A helical surface that mixes exposed hydrocarbon with charge poses a double problem: a binder must cover the nonpolar side chains without stranding the charged groups beside them. The target here is a primosomal replication protein PriB/PriC domain protein from Gammaproteobacteria, possibly one domain of it, and the binder is a nanobody.

Target sequence: MRLDQIQQMIDKYVEAELAVLEGKSITFNGRNVTRENLAEIRKGREYWEERLSKVQRQQAHQNASGRFKLVRF

Starting nanobody: DVQLVESGGGVVQPGGSLRLSCVASGYTISSYVMGWYRQAPGKEREKVAHILPSGYAFYADSAKGRFTISRDESKNTVYLQMNSLRPEDTAAYYCRAANLSRYELYWGQGTLVTVSS

The two are predicted to dock like this:
């Protein structure tokens, strides 16, 4: 999974968290979620943030030769 | 207590540019999702852009290609560079800080942007 796809997943969760934190009720992943679901939404975001961190460490290691290599699908 | 102070608004002609600033106090912005929102008279407040603690930025469709959000942690400040301004961009612009770990939201008082001939 590419960095930009992982980042898009993170943003979807951030948007959901922000909306419910403001007191809104939204449809997220086929469910209606509210402020009562904040902890569940946060866990989903943290999952994708951990995946991002792993990919970034892999890219930093690969860039030790002074070149950045973009990984895509 | 967290405070956000916006500045840089004003009157500008169509096609012009403005740079808004949002200075934060009472906390460091490094752990916050910082965002810019706007509200035109008689309309609902809408997101313009936000920047994550990682530095990754997201934009509303109306802002893409014209506006750039950025931050300077050494000055505890978030910016909105607005280029190619249009009359439809006329609004009060608000800074917002959100800490998603602490479930906190803070709003600034706003700075007025008027785009007119």
């Amino acid at each position: 999974m590419r960095l930009d796809q992982i980042q898009q997943m993170i943003d979807k969760y951030v948007e959901a968290e922000l909306a419910v934190l403001e007191g809104k009720s939204i449809t997220f992943n086929g469910r209606n979620v509210t402020r009562e679901n904040l902890a569940e939404i946060r866990k989903g975001r943290e999952y994708w943030e951990e995946r991002l961190s792993k990919v970034q460490r892999q890219q930093a290691h690969q860039n030790a030769s002074g070149r950045f290599k973009l990984v895509r699908f | 207590d967290v405070q956000l102070v916006e500045s840089g608004g004003g009157v500008v002609q169509p096609g012009g540019s403005l740079r808004l600033s949002c200075v934060a106090s009472g906390y460091t912005i490094s752990s916050y999702v910082m965002g810019w929102y706007r509200q035109a008279p008689g309309k609902e407040r809408e997101k313009v852009a936000h920047i994550l603690p990682s530095g990754y930025a997201f934009y509303a469709d109306s802002a893409k290609g014209r506006f750039t959000i950025s931050r300077d942690e050494s000055k505890n400040t978030v910016y909105l560079q607005m280029n190619s301004l249009r009359p439809e961009d006329t609004a009060a612009y608000y800074c917002r800080a959100a800490n998603l770990s602490r479930y906190e939201l803070y709003w600034g008082q706003g700075t007025l942007v008027t785009v007119s001939s």

Numbering is sequential along each chain, not by an antibody scheme. Every verdict on binding comes from a computed assessment of a predicted structure, and nothing is measured.

At the site, target V14, L18 and L21 lie among the acids D11, E15, E17 and E22, with R42 and R45 on another helical stretch. The nanobody's CDR2 meets the D11 end, while CDR3 reaches across the leucines to the arginines. Mutations are always in the binder, and each design is compared with the template, the best design so far.

The first design is F58Y+S101E. In CDR2, F58 rests against target D11; in CDR3, S101 hydrogen-bonds through its backbone to target R42. Predicted binding moves in neither direction, and the template stays. Y58 adds contact with target E15, while E101 forms salt bridges with target R42 and R45 but approaches E46. Repulsion may offset the attraction.

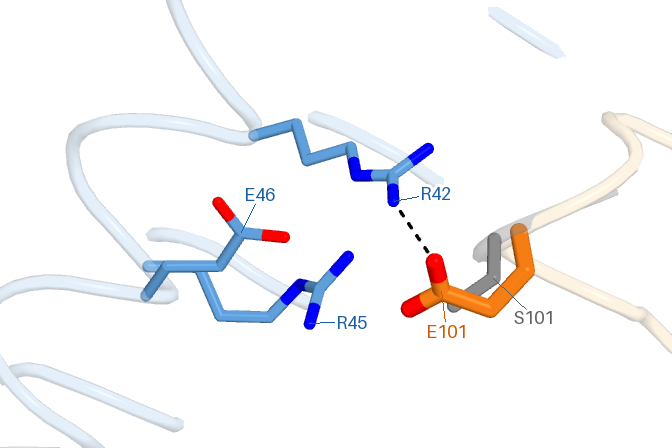
S101E beside target R42, R45 and E46, with the old side chain gray, the new one orange and target residues blue. In every panel, a dashed line is a polar contact in that particular model; some don't hold up in repeat predictions, and the text doesn't count them.

F58Y+L100E pairs the same tyrosine with a change at CDR3's L100, which lies against target V14, E17, L18 and R45. The binder is now expected to bind far less readily, and both mutations are dropped. No reliable pose emerges. Since F58Y was tolerated before, suspicion falls on the glutamate, which would put a charge against hydrocarbon and near target E17.

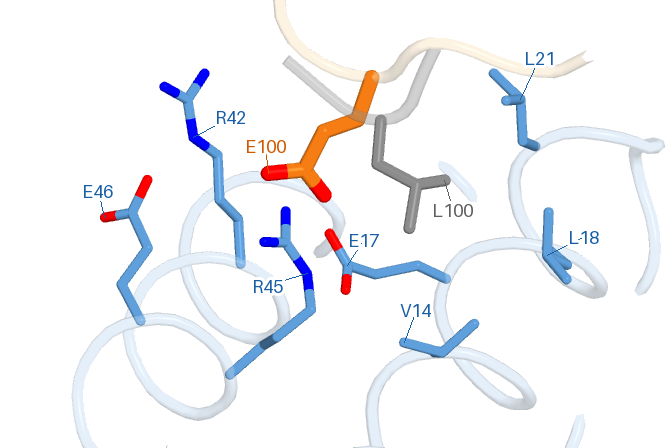
L100E laid onto the earlier pose, among target V14, E17, L18, R42 and R45.

S101D alone replaces the serine whose backbone meets target R42. It is predicted to preserve affinity and is not adopted. The aspartate keeps that bond and pairs with target R42 and R45, but it too nears E46, and binder Y103 loses contact with R42. Gains and costs seem to cancel.

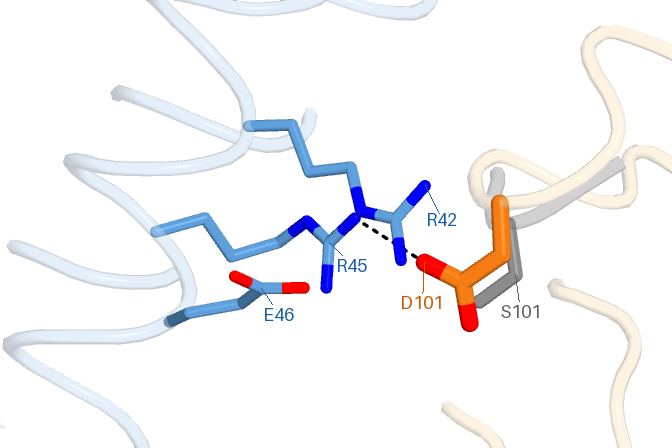
S101D with target R42, R45 and E46.

Y56F+L100A removes a hydroxyl from the CDR2 tyrosine touching target Q7 and shortens the leucine covering target V14 and L18. Of the two designs, the template is the better predicted binder and remains. F56 still meets target Q7, but A100 leaves V14 and L18, and binder S101 loses its bond to target R42. Lost nonpolar cover is a plausible cause, though neither mutation is isolated.

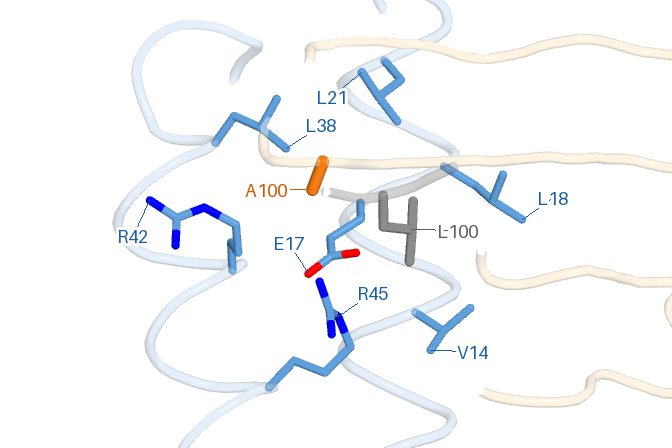
L100A among target V14, E17, L18, L38, R42 and R45.

I29V+Y56N alters a CDR1 residue with no lasting target contact and, again, the tyrosine at target Q7. By the model's account it likely enhances binding, and it becomes the template. N56 hydrogen-bonds to target D11, while V29 remains out of contact. The interface also shifts: binder H50 and F58 release D11, framework K47 trades target E15 for E22, and framework Y37 bonds to E22. A compact amide plausibly suits the aspartate, although V29 could contribute indirectly.

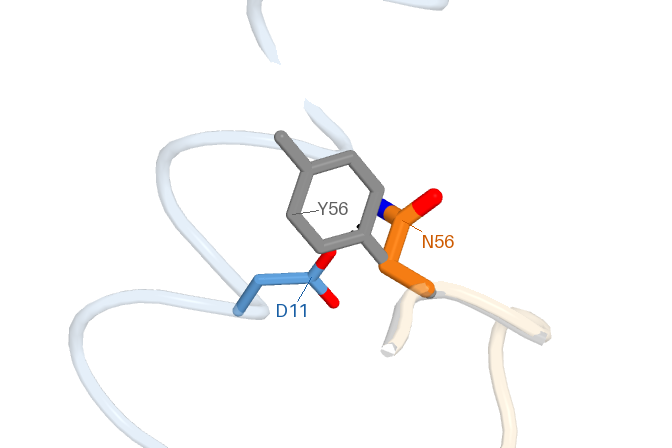
Y56N and target D11, with the old binder laid onto the new pose.

F58H changes a ring that now lies against target E15. The computed call is a gain, and the mutation is carried forward. H58 only grazes E15, so contacts do not explain the result; a smaller, more polar ring may be easier to accommodate beside the acid.

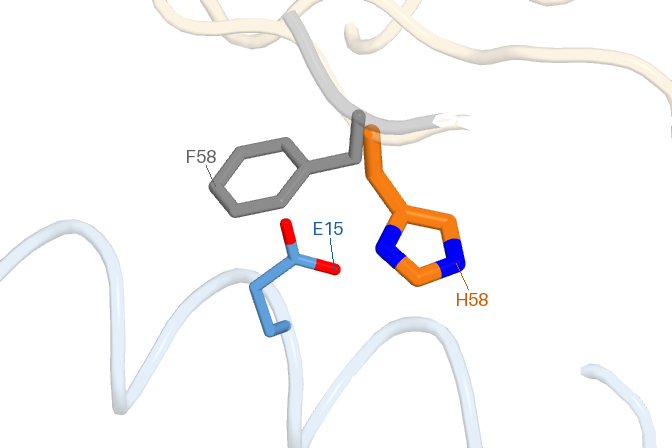
F58H beside target E15.

Y103W+L105W enlarges two CDR3 residues. Y103 hydrogen-bonds to target E17 and lies against L21, L38 and R42, while L105 touches target L21. Predicted binding falls sharply, so the template holds. Both tryptophans reach L21, but position 103 gives up E17 and L38, and the backbone bond from binder S101 to target R42 disappears. Two indoles together may be too bulky for the loop to sit as before.

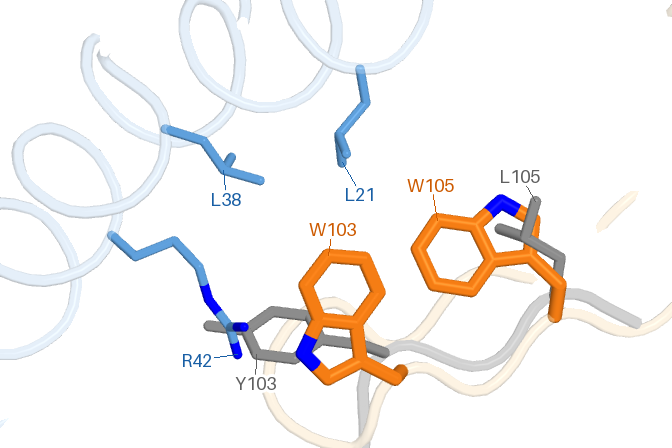
Y103W+L105W with target L21, L38 and R42, the old binder laid onto the new pose.

S31R+Y103E changes a CDR1 serine that makes no regular contact, along with the tyrosine spanning target E17, L21, L38 and R42. The binder is expected to bind about as before, and the template is unchanged. R31 finds no partner. E103 loses E17 and L21 but keeps L38 and forms a salt bridge with R42, which may repay the loss of the ring.

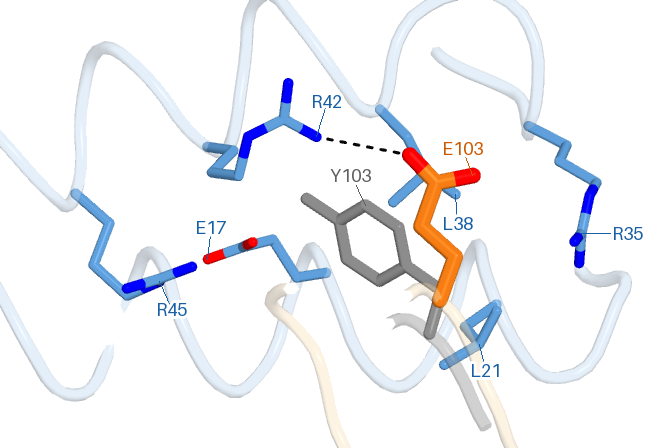
Y103E among target E17, L21, R35, L38, R42 and R45.

S101D+Y103E puts acids in place of both the serine and the tyrosine that meet target R42. It is modelled as affinity-preserving and is set aside. D101 pairs with target R45, near E46, and E103 with target R35 and R42. Exposed salt bridges often yield little, because water already solvates both partners well.

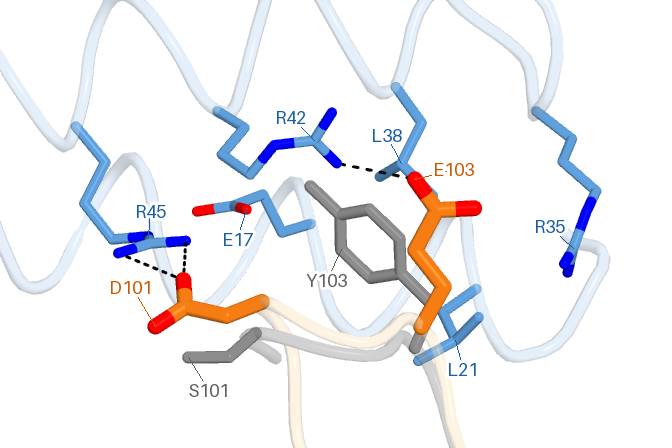
S101D+Y103E with target E17, L21, R35, L38, R42 and R45.

S101A+Y103L strips the hydroxyls from those same positions by target R42 and makes the second aliphatic. The comparison of predicted binding favors the template, which is kept. A101 retains the backbone bond, and L103 still touches target L21, L38 and R42, but the hydrogen bond to E17 is gone. Unlike glutamate, leucine offers no polar interaction in exchange, which may account for the decline.

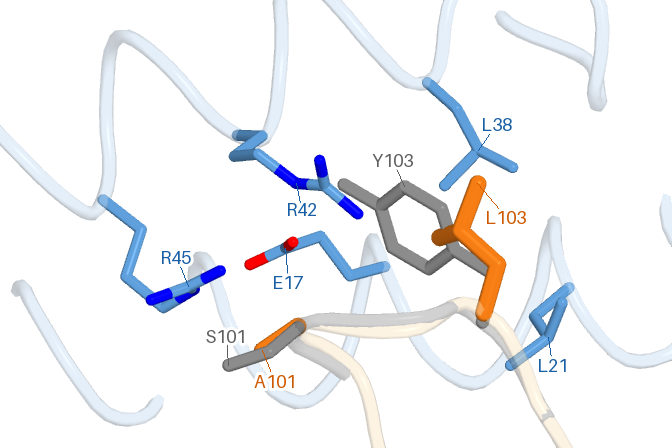
S101A+Y103L with target E17, L21, L38, R42 and R45.

S54T adds a methyl group to a CDR2 serine that touches target Q7 and hydrogen-bonds to D11. The model indicates that it likely diminishes binding greatly, and serine stays. T54 keeps Q7 but loses the bond to D11, while binder L52 leaves target E15 and binder L100 leaves target E17. Branching probably prevents the hydroxyl from aligning with the carboxylate.

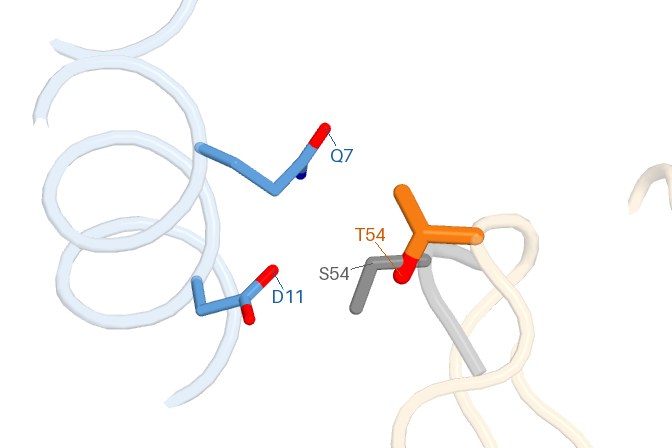
S54T beside target Q7 and D11.

V33T+L105S introduces hydroxyls at CDR1's V33, which brushes target V14 and L18, and at the leucine on target L21. The predicted result is a large loss, and neither is retained. T33 remains marginal, but S105 no longer reaches the target. Binder K47 and H50 also lose their polar links to target E22 and E15. Uncovering L21 is a likely contributor.

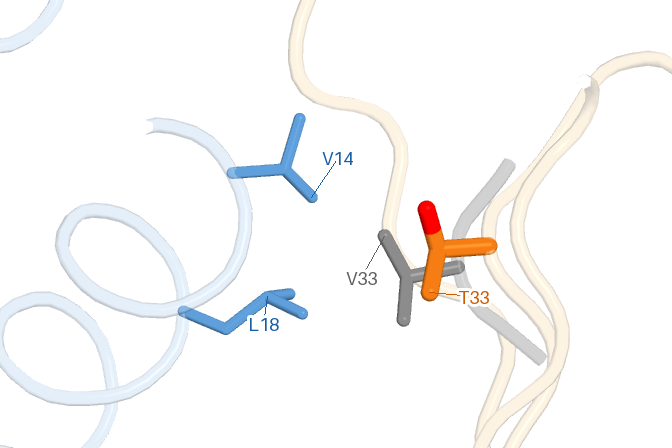
V33T with target V14 and L18.

V33I+L105G enlarges the valine near target L18 and removes the side chain touching target L21. Computed binding again drops steeply, leaving the template in place. I33 makes firmer contact with L18, whereas G105 makes no stable contact. The shared feature of these two designs, a vacated position 105, suggests that L21 needs cover, though glycine may also loosen the loop.

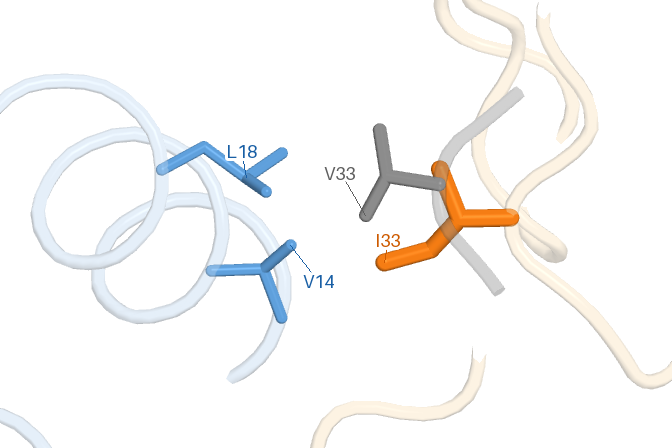
V33I with target V14 and L18.

H58Y replaces the histidine that skims target E15. The binder is now predicted to bind much less readily, so histidine stays. Y58 just reaches target D11, and such faint contacts do not explain so large an effect. Tyrosine was tolerated here in the first design, so its cost may depend on the shifted interface.

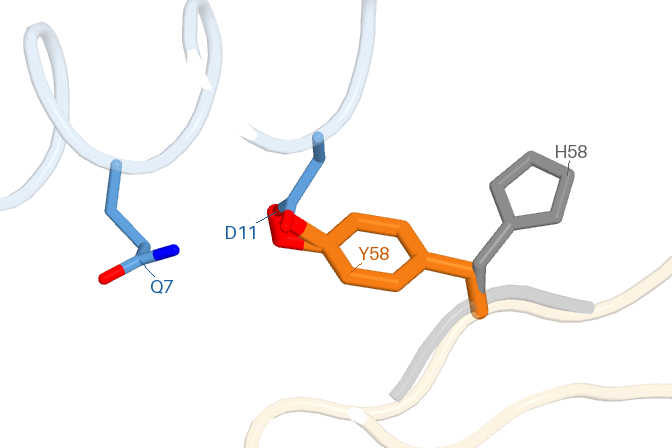
H58Y with target Q7 and D11, the old binder laid onto the new pose.

A98P+Y103K changes a CDR3 alanine lightly touching target L18 and the tyrosine bonded to target E17. It is predicted to be strongly affinity-lowering and is discarded. P98 grazes target L21, and K103 keeps L38 and makes a backbone bond to target R35, while binder L100 leaves target V14 and E17. Proline may distort the loop, and lysine brings positive charge toward arginines; either could be responsible.

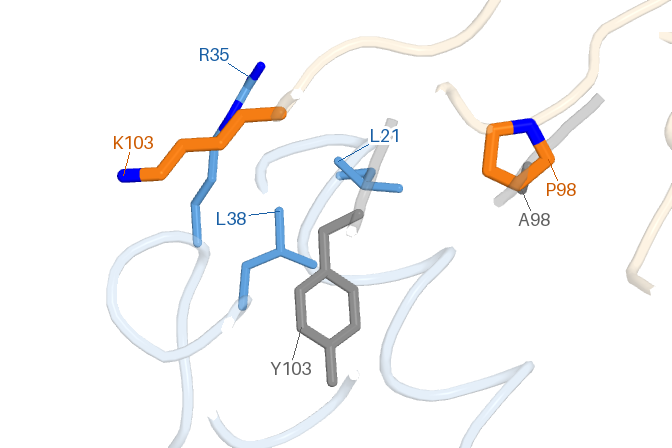
A98P+Y103K with target L21, R35 and L38, the old binder laid onto the new pose.

N99D+S101D alters a CDR3 asparagine with no persistent contact and the serine at target R42. Neither variant nor template is the better predicted binder, so the template stands. D99 stays unengaged, while D101 keeps the backbone bond and pairs with target R42 and R45. No close approach to E46 appears this time, so repulsion alone is unlikely to explain why acids here bring no benefit.

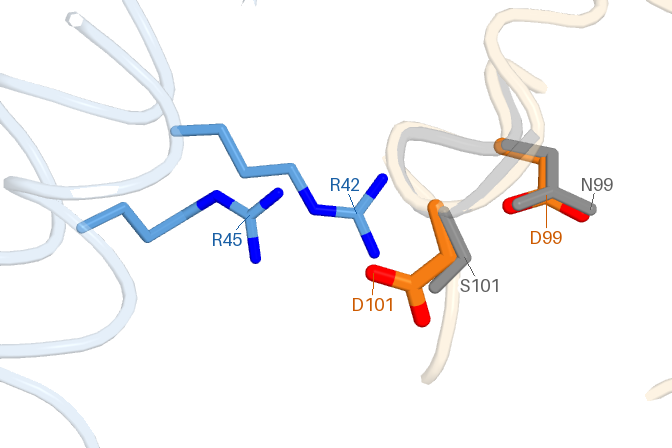
N99D+S101D with target R42 and R45.

A98Y+L105F places aromatic rings at the alanine near target L18 and the leucine on target L21. The model suggests enhanced binding, and this design becomes the template. Y98 lies against target E17, L18 and L21 and hydrogen-bonds to E17 and R42, while F105 maintains cover of L21. Binder Y103 gains a bond to target E46, although binder R96 loses its salt bridge with target E22. Tyrosine seems suited to this boundary, offering a ring to the leucines and a hydroxyl to the charges, but its share cannot be separated from that of F105.

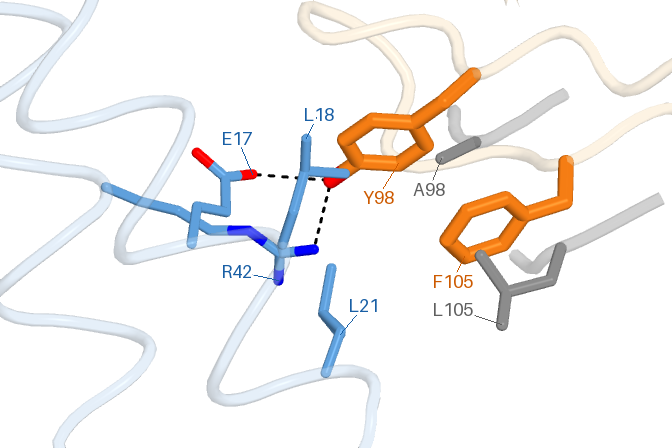
A98Y+L105F with target E17, L18, L21 and R42.

The best design overall carries I29V+Y56N+F58H+A98Y+L105F. It is predicted to bind far better than the starting nanobody, with a confidently modelled interface.

Final nanobody: DVQLVESGGGVVQPGGSLRLSCVASGYTVSSYVMGWYRQAPGKEREKVAHILPSGNAHYADSAKGRFTISRDESKNTVYLQMNSLRPEDTAAYYCRAYNLSRYEFYWGQGTLVTVSS

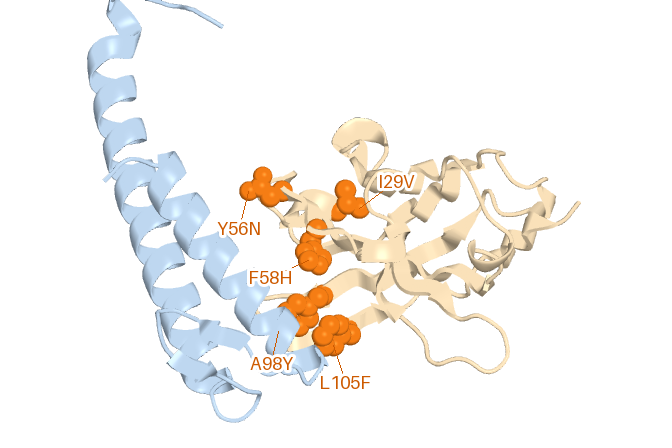
The final complex, target pale blue and binder pale orange, with side chains that differ from the start as orange spheres.

For this target, the predictions favor compact hydrogen-bond donors around its D11: serine at binder position 54 and asparagine at 56, with histidine nearby at 58. Binder H50 and K47 supply partners for target E15 and E22. Over target V14, L18 and L21 they favor substantial nonpolar surface, from leucine at binder positions 52 and 100, tyrosine at 98, and leucine or phenylalanine at 105. Position 103 appears to need a side chain that can form a favorable polar link near target R42, as tyrosine and glutamate do, while extra acid at 101 brings no predicted gain.

The clearest things to avoid are threonine at 54 and, in the later interface, tyrosine at 58. Evidence from paired mutations also argues against shrinking 100 or 105, putting an acid at 100, placing tryptophans at both 103 and 105, and combining proline at 98 with lysine at 103.